Q: The target is a DUF1330 domain-containing protein from Pseudomonadota.

Its sequence: MPKAYWIARVNVSDPQAYAGYMALGPAALIAGGGTLLSRGGRSVALEGPEPSERTVVIEFPSMEAAQACHDSPAYRAAREKRHGAAEVEILIVEGLD

The starting antibody Fv, numbered sequentially along each chain: VH: QVQLVQSGAEVKKPGSSVKVSCKASGGLSKNAFNSWVRQAPGQGLEWMGWILLILRMENYAQKFQGRVIITADESSNTAYMELNSLKSEDTAVYYCAKWEVEVPEEEEELDDEDRDIWGQGTMVTVSS VL: DIVLTQTPLSLPVSLGDQASISCRSSQSVVGSNGETRFHWYLQKPGQSPKLLIYKVSNRASGVPDRFSGSGSGTDFTLKISRVEAEDLGVYFCSQDGKGSETTFGAGTKLELK

The two are predicted to dock like this:
């Protein structure tokens, strides 16, 4: 089965509240089968608009695993902690092979 | 327990820079603001900025934007504050502080004894 | 910027007196998660500041129960029911409300007389 890549772009408006998400979010993603490839690492816009403040890249064993993780009770609990604290865009994309 | 130990007093000329260190004996906390506050002689407290390692994020007071750089070296458990283009008005005691980030409900059952920890302060004198 | 206006700036007391210090915020200090991020610090002579009260009314570890904080909206109060000698110093209100910036009030010097 092809891998899947969860790509998040995050602009934090309330760092204190968003740090609460960081206490739960990564654990929920790992429990759902995610492997963190990049988490808020340095980013550079080569073409197009400036990158978001944070970019997160996570590898999952499949598209279905990534979707199931996003819908899991553990991730939903983590997601509540970031409500109102950041602008978050998440997509998942199927990889090659 | 965690202690914050700051570098010694400095005397500087106008136009120069100062870099104050803050070593955390228990290691730099990723879940805390590593904050910098100054106090001019006989004056109140003035927040300068912080670094928050769990988010790899820095934030600076507008007054200091462009003059202050806050960094951390996790390998030496040391945070730094660098203030550039010094003026006589920058004569102050500079404090580093660790301010705990509020953790979710299940984490609030933890010991809350060290919600804030301050360094001893570093006197920086800018003489013309 | 959120401005904290602290009154009085000087508060002379006798030991055993009740003391009351006010702080008003120019705007809301409620964070995105609904917390009221308003705090009190004490700086004793020759010492670093120390957290006294956090999030309006919670006493920090080791703070005696003669200290109490209260407030709602933009108006906040610190009370000391019976002033003791170790309470002398400068009291600062502080906020880190909706933004990531922290501001302090100008301070209230609690002193004998």
């Amino acid at each position: 089965m092809p891998k899947a890549y969860w790509i998040a772009r995050v602009n934090v408006s309330d760092p204190q509240a968003y740090a609460g998400y960081m206490a739960l979010g990564p654990a929920a993603l790992i429990a759902g089968g995610g492997t963190l490839l990049s988490r808020g690492g340095r980013s550079v816009a080569l073409e197009g608009p400036e990158p978001s403040e944070r970019t997160v890249v996570i590898e999952f064993p499949s598209m279905e695993a990534a979707q199931a993780c996003h819908d899991s009770p553990a991730y939903r609990a983590a997601r509540e902690k970031r409500h109102g604290a950041a602008e978050v865009e998440i997509l998942i994309v199927e990889g090659l092979d | 327990q965690v202690q914050l130990v700051q570098s010694g007093a400095e005397v500087k000329k106008p136009g120069s820079s100062v870099k104050v260190s803050c070593k955390a004996s228990g290691g730099l906390s990723k879940n805390a603001f590593n904050s910098w506050v100054r106090q001019a002689p006989g004056q109140g407290l003035e927040w300068m900025g912080w670094i928050l390692l769990i988010l790899r994020m820095e934030n600076y007071a507008q007054k200091f934007q462009g003059r202050v750089i806050i960094t951390a070296d996790e390998s030496s458990n040391t945070a730094y504050m660098e203030l550039n283009s010094l003026k006589s008005e920058d004569t102050a005691v500079y404090y580093c502080a660790k301010w705990e980030v509020e953790v979710p409900e299940e984490e609030e059952e933890l010991d809350d004894e060290d919600r804030d920890i301050w360094g001893q302060g570093t006197m920086v004198t800018v003489s013309s | 910027d959120i401005v904290l206006t602290q009154t009085p700036l000087s508060l002379p007391v006798s030991l055993g007196d009740q003391a009351s210090i006010s702080c008003r915020s120019s705007q809301s200090v409620v964070g995105s998660n609904g917390e009221t991020r308003f705090h009190w610090y004490l700086q004793k002579p020759g010492q670093s500041p120390k957290l006294l009260i956090y999030k309006v009314s919670n006493r920090a570890s080791g703070v005696p129960d003669r200290f109490s904080g209260s407030g709602s909206g933009t108006d906040f109060t610190l009370k000391i029911s019976r002033v003791e000698a170790e309470d002398l110093g400068v009291y600062f209100c502080s906020q880190d409300g909706k933004g990531s910036e922290t501001t302090f009030g100008a301070g209230t010097k609690l002193e004998l007389k």

A: The structures and binding effects that follow may be plausible, but they are predictions, not measurements.

Q: Would light D96E/E101R make the binder better?

A: Probably, yes, by the prediction, and this becomes the parent. Light residue 96 only grazes target Gln16 as either acid, and light 101 makes no lasting contact. Heavy Phe33 picks up target Pro15 and light Lys98 picks up target Asp14, while two other contacts go, so any benefit seems indirect.

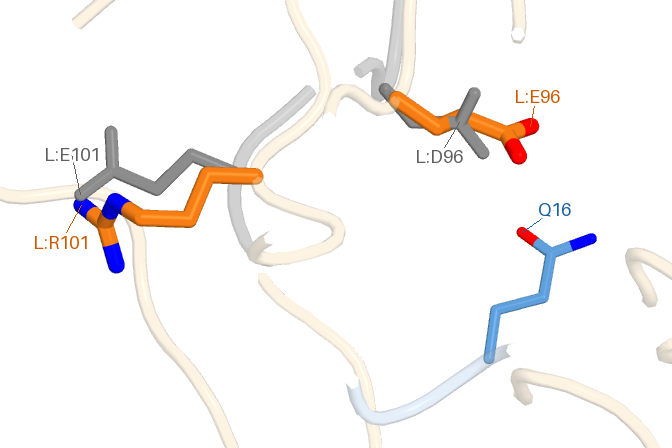
Light D96E/E101R with target Gln16; old side chains are gray, new ones orange and target residues blue. Throughout, dashed lines are the polar contacts of just the one model drawn; the description keeps to bonds found in a majority of the models.

Q: How does heavy L52F/R56D/V103I bind compared with the parent?

A: More tightly, in the model, and all three carry forward. Heavy Leu52 only brushed target Pro15, whereas Phe52 rests against Pro15 and Ala19; aromatic rings often stack well on proline. Heavy Ile103 also reaches target Ala19, and R56D removes a positive charge near target Arg39 and Arg54. Heavy Glu105 gains a salt bridge to target Lys81. No single mutation can take the credit.

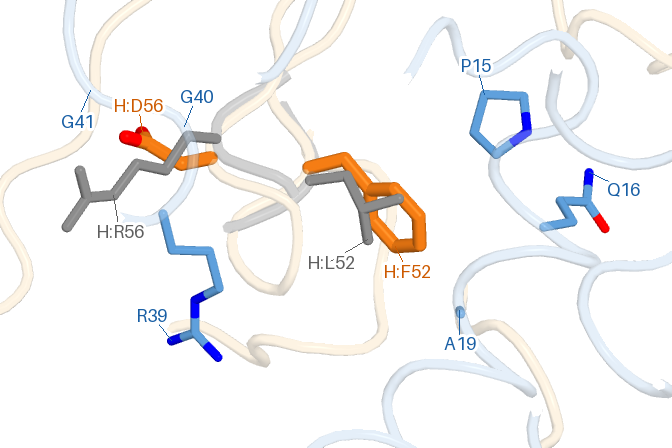
Heavy L52F/R56D with target Pro15, Gln16, Ala19 and Arg39.

Q: Is heavy F52W with light S100G an upgrade?

A: No, it is a predicted downgrade, so the parent stays. Heavy Trp52 still covers target Pro15 and Ala19, but heavy Ile54, Leu55 and Ile103 each lose a contact, perhaps displaced by the larger ring. Light Gly100 also lacks the serine's hydrogen bond to target Gln16.

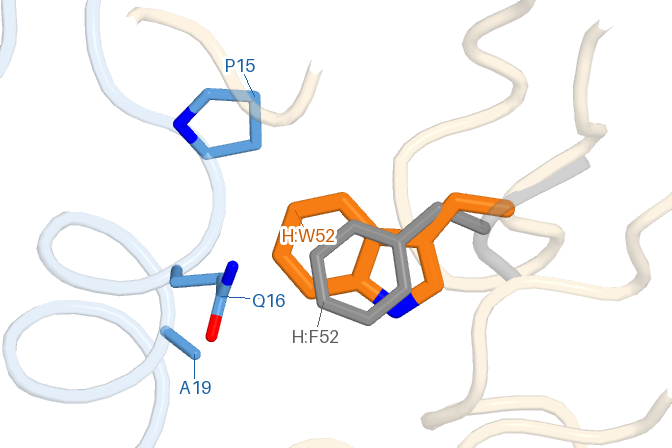
Heavy F52W with target Pro15, Gln16 and Ala19.

Q: Does heavy F52L/E105F bind more tightly or more loosely?

A: More loosely, as modelled, and it is dropped. Heavy Leu52 keeps target Pro15 but loses Ala19. Heavy Phe105 still touches target Leu24 but, being uncharged, cannot keep the salt bridge to Lys81. Either loss could matter.

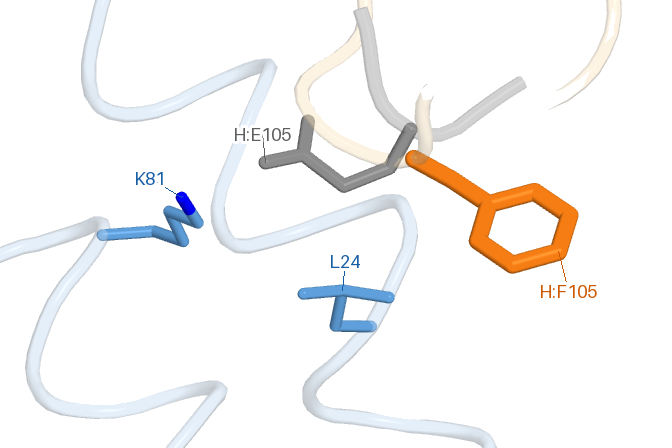
Heavy E105F with target Leu24 and Lys81.

Q: Does heavy M57H with light G99R improve affinity?

A: No, predicted affinity is steady, and the parent stands. Heavy His57 trades methionine's packing on target Pro15 for a hydrogen bond to Glu53, possibly an even exchange. Light residue 99 stays at the fringe of the interface.

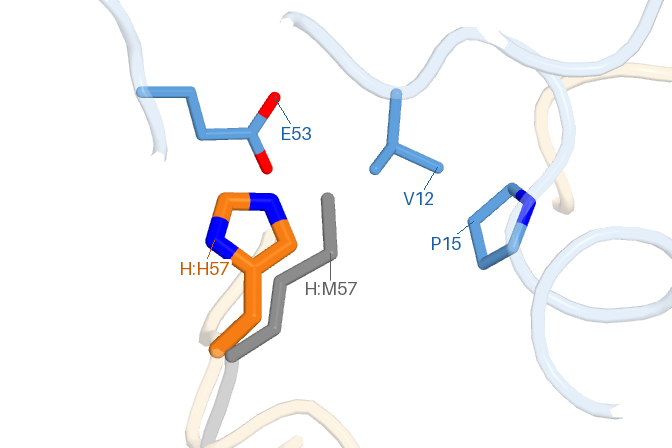
Heavy M57H with target Val12, Pro15 and Glu53.

Q: Up, down or flat: binding after light G31F/N33R/S100R?

A: Sharply down in the prediction, so none is kept. Light Arg100 preserves the serine's contacts, and light Arg33 swaps packing on target Ala17 for a hydrogen bond to the Lys81 backbone. Light Phe31 finds no partner, and neighboring Ser32 loses its backbone hydrogen bond to target Asp14. Replacing the flexible glycine may distort this loop.

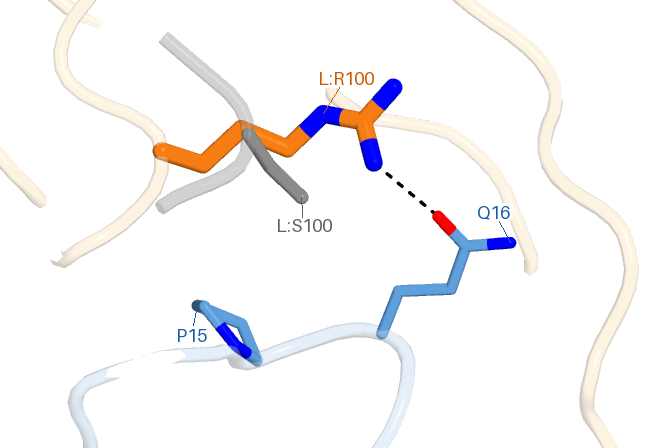
Light S100R with target Pro15 and Gln16.

Q: Would heavy L55I with light G99S make the binder better?

A: Probably, yes: it is predicted to improve and becomes the parent. Heavy Ile55 keeps leucine's contacts with target Pro15, Tyr18 and Met22 and its backbone hydrogen bond to Arg54, and adds Ala19. Heavy Asp56 gains its own backbone bond to target Arg54. Light Ser99 remains peripheral, so the branched isoleucine's fit is the likelier explanation.

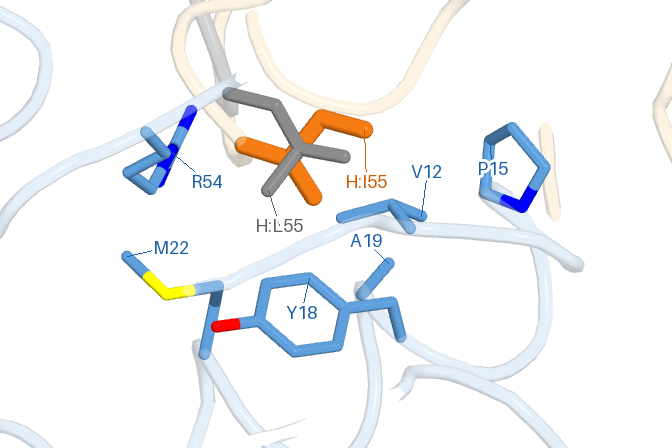
Heavy L55I with target Pro15, Tyr18, Ala19, Met22 and Arg54.

Q: How does heavy F52Y with light S99G compare with the parent?

A: It is predicted to bind far more weakly and is discarded. Heavy Tyr52 touches target Pro15 and Ala19 as before, light 99 stays marginal, and heavy Asp56 loses its bond to target Arg54. The hydroxyl may suit this nonpolar spot poorly, but the contacts hardly explain so large a fall.

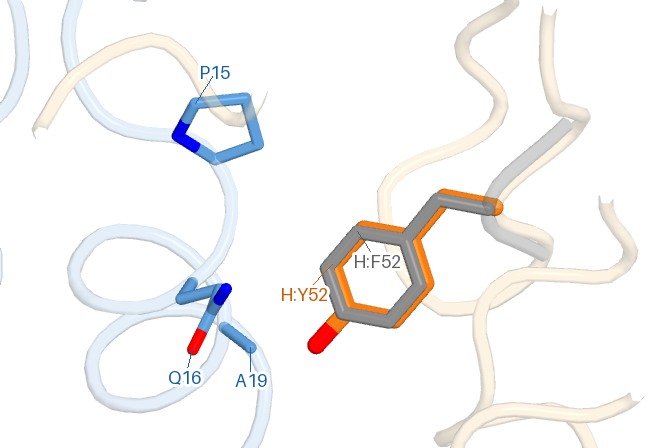
Heavy F52Y with target Pro15, Gln16 and Ala19.

Q: Is heavy I54F/E106L an upgrade?

A: Yes, a predicted upgrade, and the new parent. Heavy Ile54 reached only target Ala19, while Phe54 spans Ala19, Met22 and Ala23. Heavy Leu106 settles against target Ala23, which glutamate only skimmed. Both plausibly help by covering a nonpolar helix face whose small alanines leave room for larger partners.

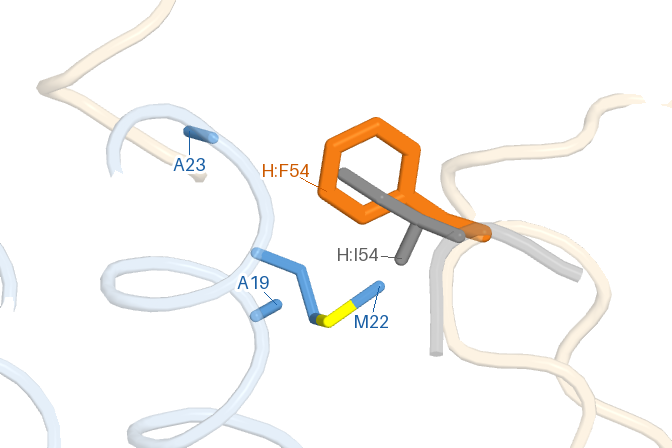
Heavy I54F with target Ala19, Met22 and Ala23.

Q: Does heavy F33L/I103V bind more tightly or more loosely?

A: Neither; it is modelled to bind about as well, and the parent stays. Heavy Val103 still meets target Ala19. Heavy Leu33 gives up most of the ring's contact with target Pro15 and Gln16, which suggests that contact is dispensable.

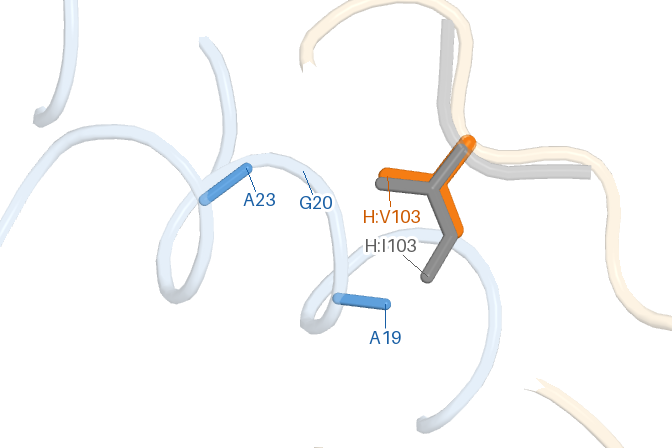
Heavy I103V with target Ala19, Gly20 and Ala23.

Q: Does light S32T/E96D improve affinity?

A: No, computed affinity holds level, so neither is adopted. Light Thr32 keeps the hydroxyl and both hydrogen bonds to target Asp14, adding one to the Gly84 backbone. Light Glu96 by now hydrogen-bonds to target Gln16, and Asp96 does too. The chemistry is largely conserved.

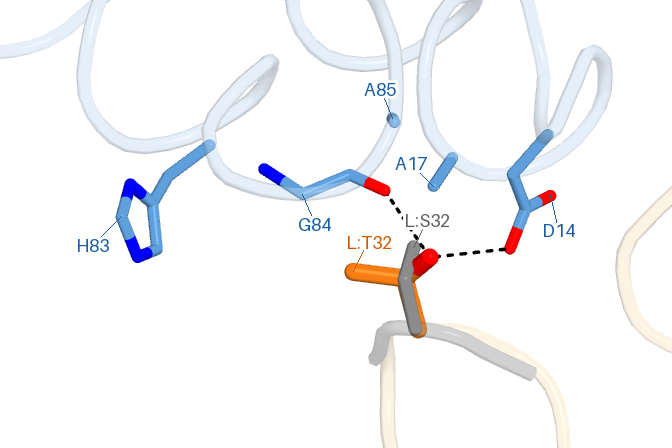
Light S32T with target Asp14, Ala17 and Gly84.

Q: Up, down or flat: binding after heavy F33Y/F52R?

A: Far down, by the prediction, and it is dropped. Heavy Arg52 scarcely reaches target Pro15 and Ala19, a nonpolar surface ill suited to a charge. Heavy Tyr33 exchanges its packing for a hydrogen bond to the target's Gln16 backbone, and light Glu96 loses its bond to Gln16.

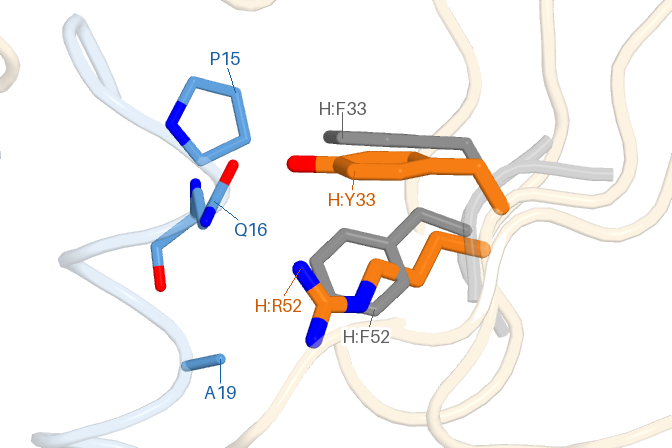
Heavy F33Y/F52R with target Pro15, Gln16 and Ala19.

Q: Would heavy I55E with light S32R make the binder better?

A: Probably not; the prediction is worse, and the parent stands. Heavy Glu55 hydrogen-bonds to the target's Ala19 backbone but loses packing on Pro15 and Ala19, and places a charge beside Tyr18 and Met22. Light Arg32 reaches target Ala17 and His83 but forfeits serine's side-chain bond to Asp14. The new contacts apparently do not compensate.

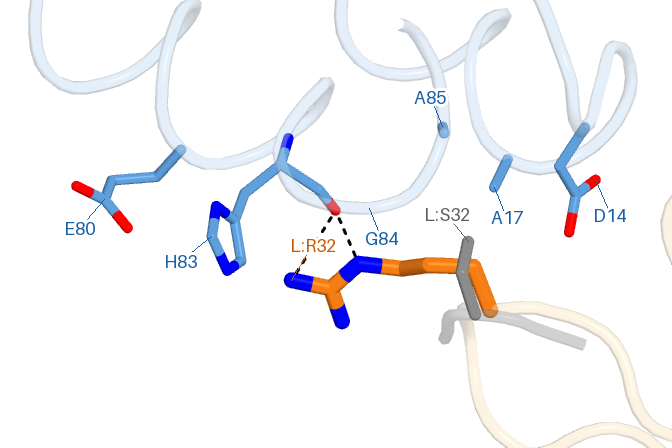
Light S32R with target Asp14, Ala17, His83 and Gly84.

Q: How does heavy I103S/E105W with light K98R compare with the parent?

A: Its predicted binding is weaker, so it is set aside. Heavy Ser103 lets go of target Ala19. Heavy Trp105 abandons target Leu24 and the Lys81 salt bridge, and takes over Ala23 as heavy Leu106 loses it. Light Arg98 keeps most of lysine's contacts, so the heavy mutations are the likelier cause.

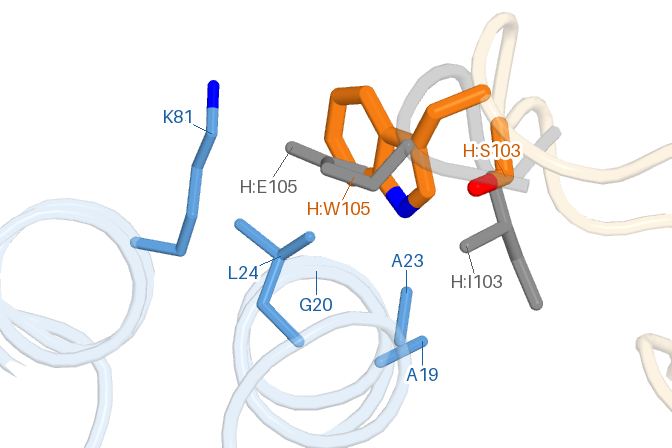
Heavy I103S/E105W with target Ala19, Ala23, Leu24 and Lys81.

Q: Is heavy D56E/L106F an upgrade?

A: No, it is a sideways move in the model, and the parent stays. Heavy Glu56 replaces the backbone bond to target Arg54 with salt bridges to Arg39 and Arg54, which may gain little if exposed to water. Heavy Phe106 covers target Ala23 as leucine does.

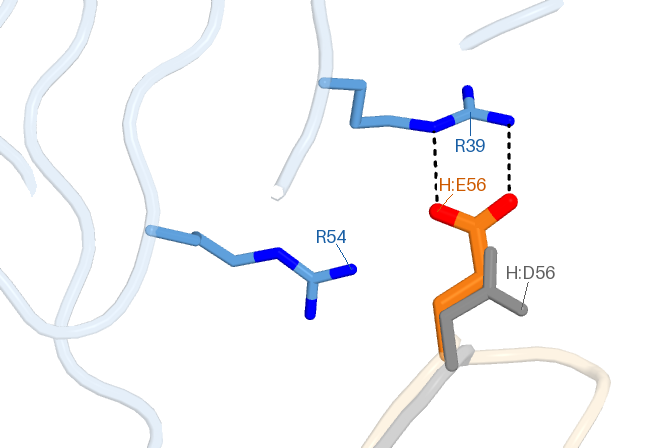
Heavy D56E with target Arg39 and Arg54.

Q: Does heavy F52L with light G31R bind more tightly or more loosely?

A: Much more loosely, as predicted, and it is discarded. Heavy Leu52 loses target Ala19 and only grazes Pro15. Light Arg31 forms a salt bridge with target Asp14, but light Ser32 loses its packing and backbone bond there. That bond also vanished with light Phe31, suggesting the loop needs its glycine.

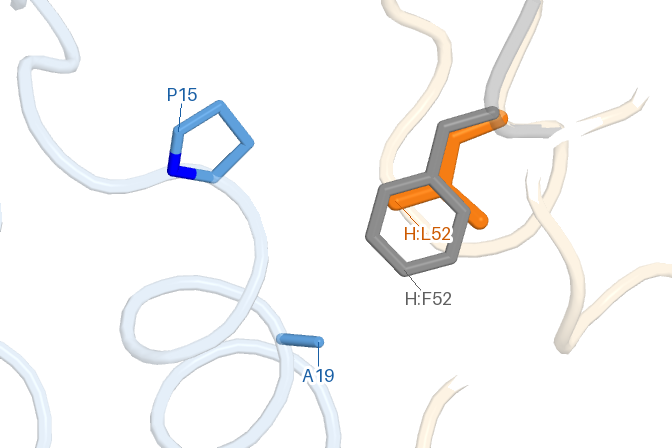
Heavy F52L with target Pro15 and Ala19.

Q: Does heavy F52H/F54Y improve affinity?

A: No, predicted affinity drops, and the parent stays. The smaller, more polar heavy His52 loses its hold on target Pro15 and Ala19. Heavy Tyr54 keeps target Ala19 and Met22 but swaps packing on Ala23 for a hydrogen bond to its backbone.

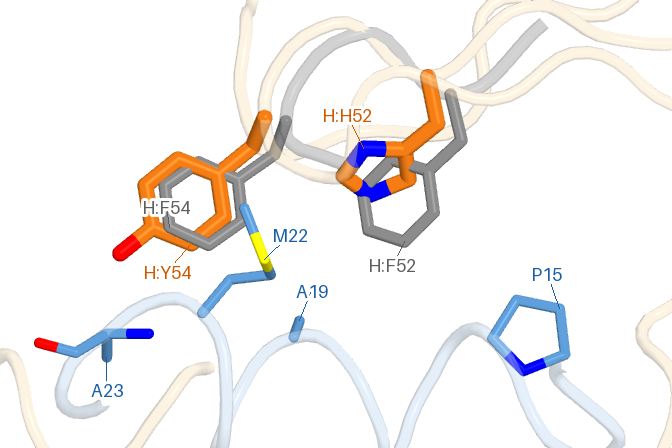
Heavy F52H/F54Y with target Pro15, Ala19, Met22 and Ala23.

Q: Which design is best overall?

A: The one carrying heavy L52F/I54F/L55I/R56D/V103I/E106L and light D96E/G99S/E101R, which is predicted to bind far better than the starting Fv.

Its sequence: VH: QVQLVQSGAEVKKPGSSVKVSCKASGGLSKNAFNSWVRQAPGQGLEWMGWIFLFIDMENYAQKFQGRVIITADESSNTAYMELNSLKSEDTAVYYCAKWEVEIPELEEELDDEDRDIWGQGTMVTVSS VL: DIVLTQTPLSLPVSLGDQASISCRSSQSVVGSNGETRFHWYLQKPGQSPKLLIYKVSNRASGVPDRFSGSGSGTDFTLKISRVEAEDLGVYFCSQEGKSSRTTFGAGTKLELK

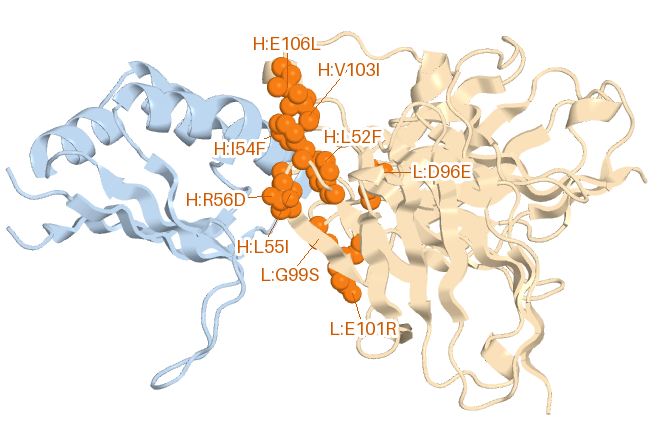
The whole final complex, target pale blue and binder pale orange, with side chains that differ from the start as orange spheres.

Q: What does this target want from a binder?

A: The predictions favor nonpolar cover for the target helix bearing Pro15, Tyr18, Ala19, Met22 and Ala23. Heavy Phe52, Phe54 and Ile55 supply most of it, helped by isoleucine or valine at heavy 103 and leucine or phenylalanine at heavy 106. Every mutant replacing heavy Phe52 fares worse, though each carries another mutation too.

Around that patch, they favor heavy Glu105 against target Lys81, backbone bonds from heavy 55 and 56 to target Arg54, serine or threonine at light 32 for target Asp14, and an acid at light 96 and light Ser100 for target Gln16. Light Arg37 pairs with target Asp14 but is never varied.

They disfavor charged or polar groups on the nonpolar patch, aromatics at heavy 105 and bulky replacements for light Gly31. Extra hydrogen bonds or salt bridges bring no evident predicted gain when they displace existing contacts.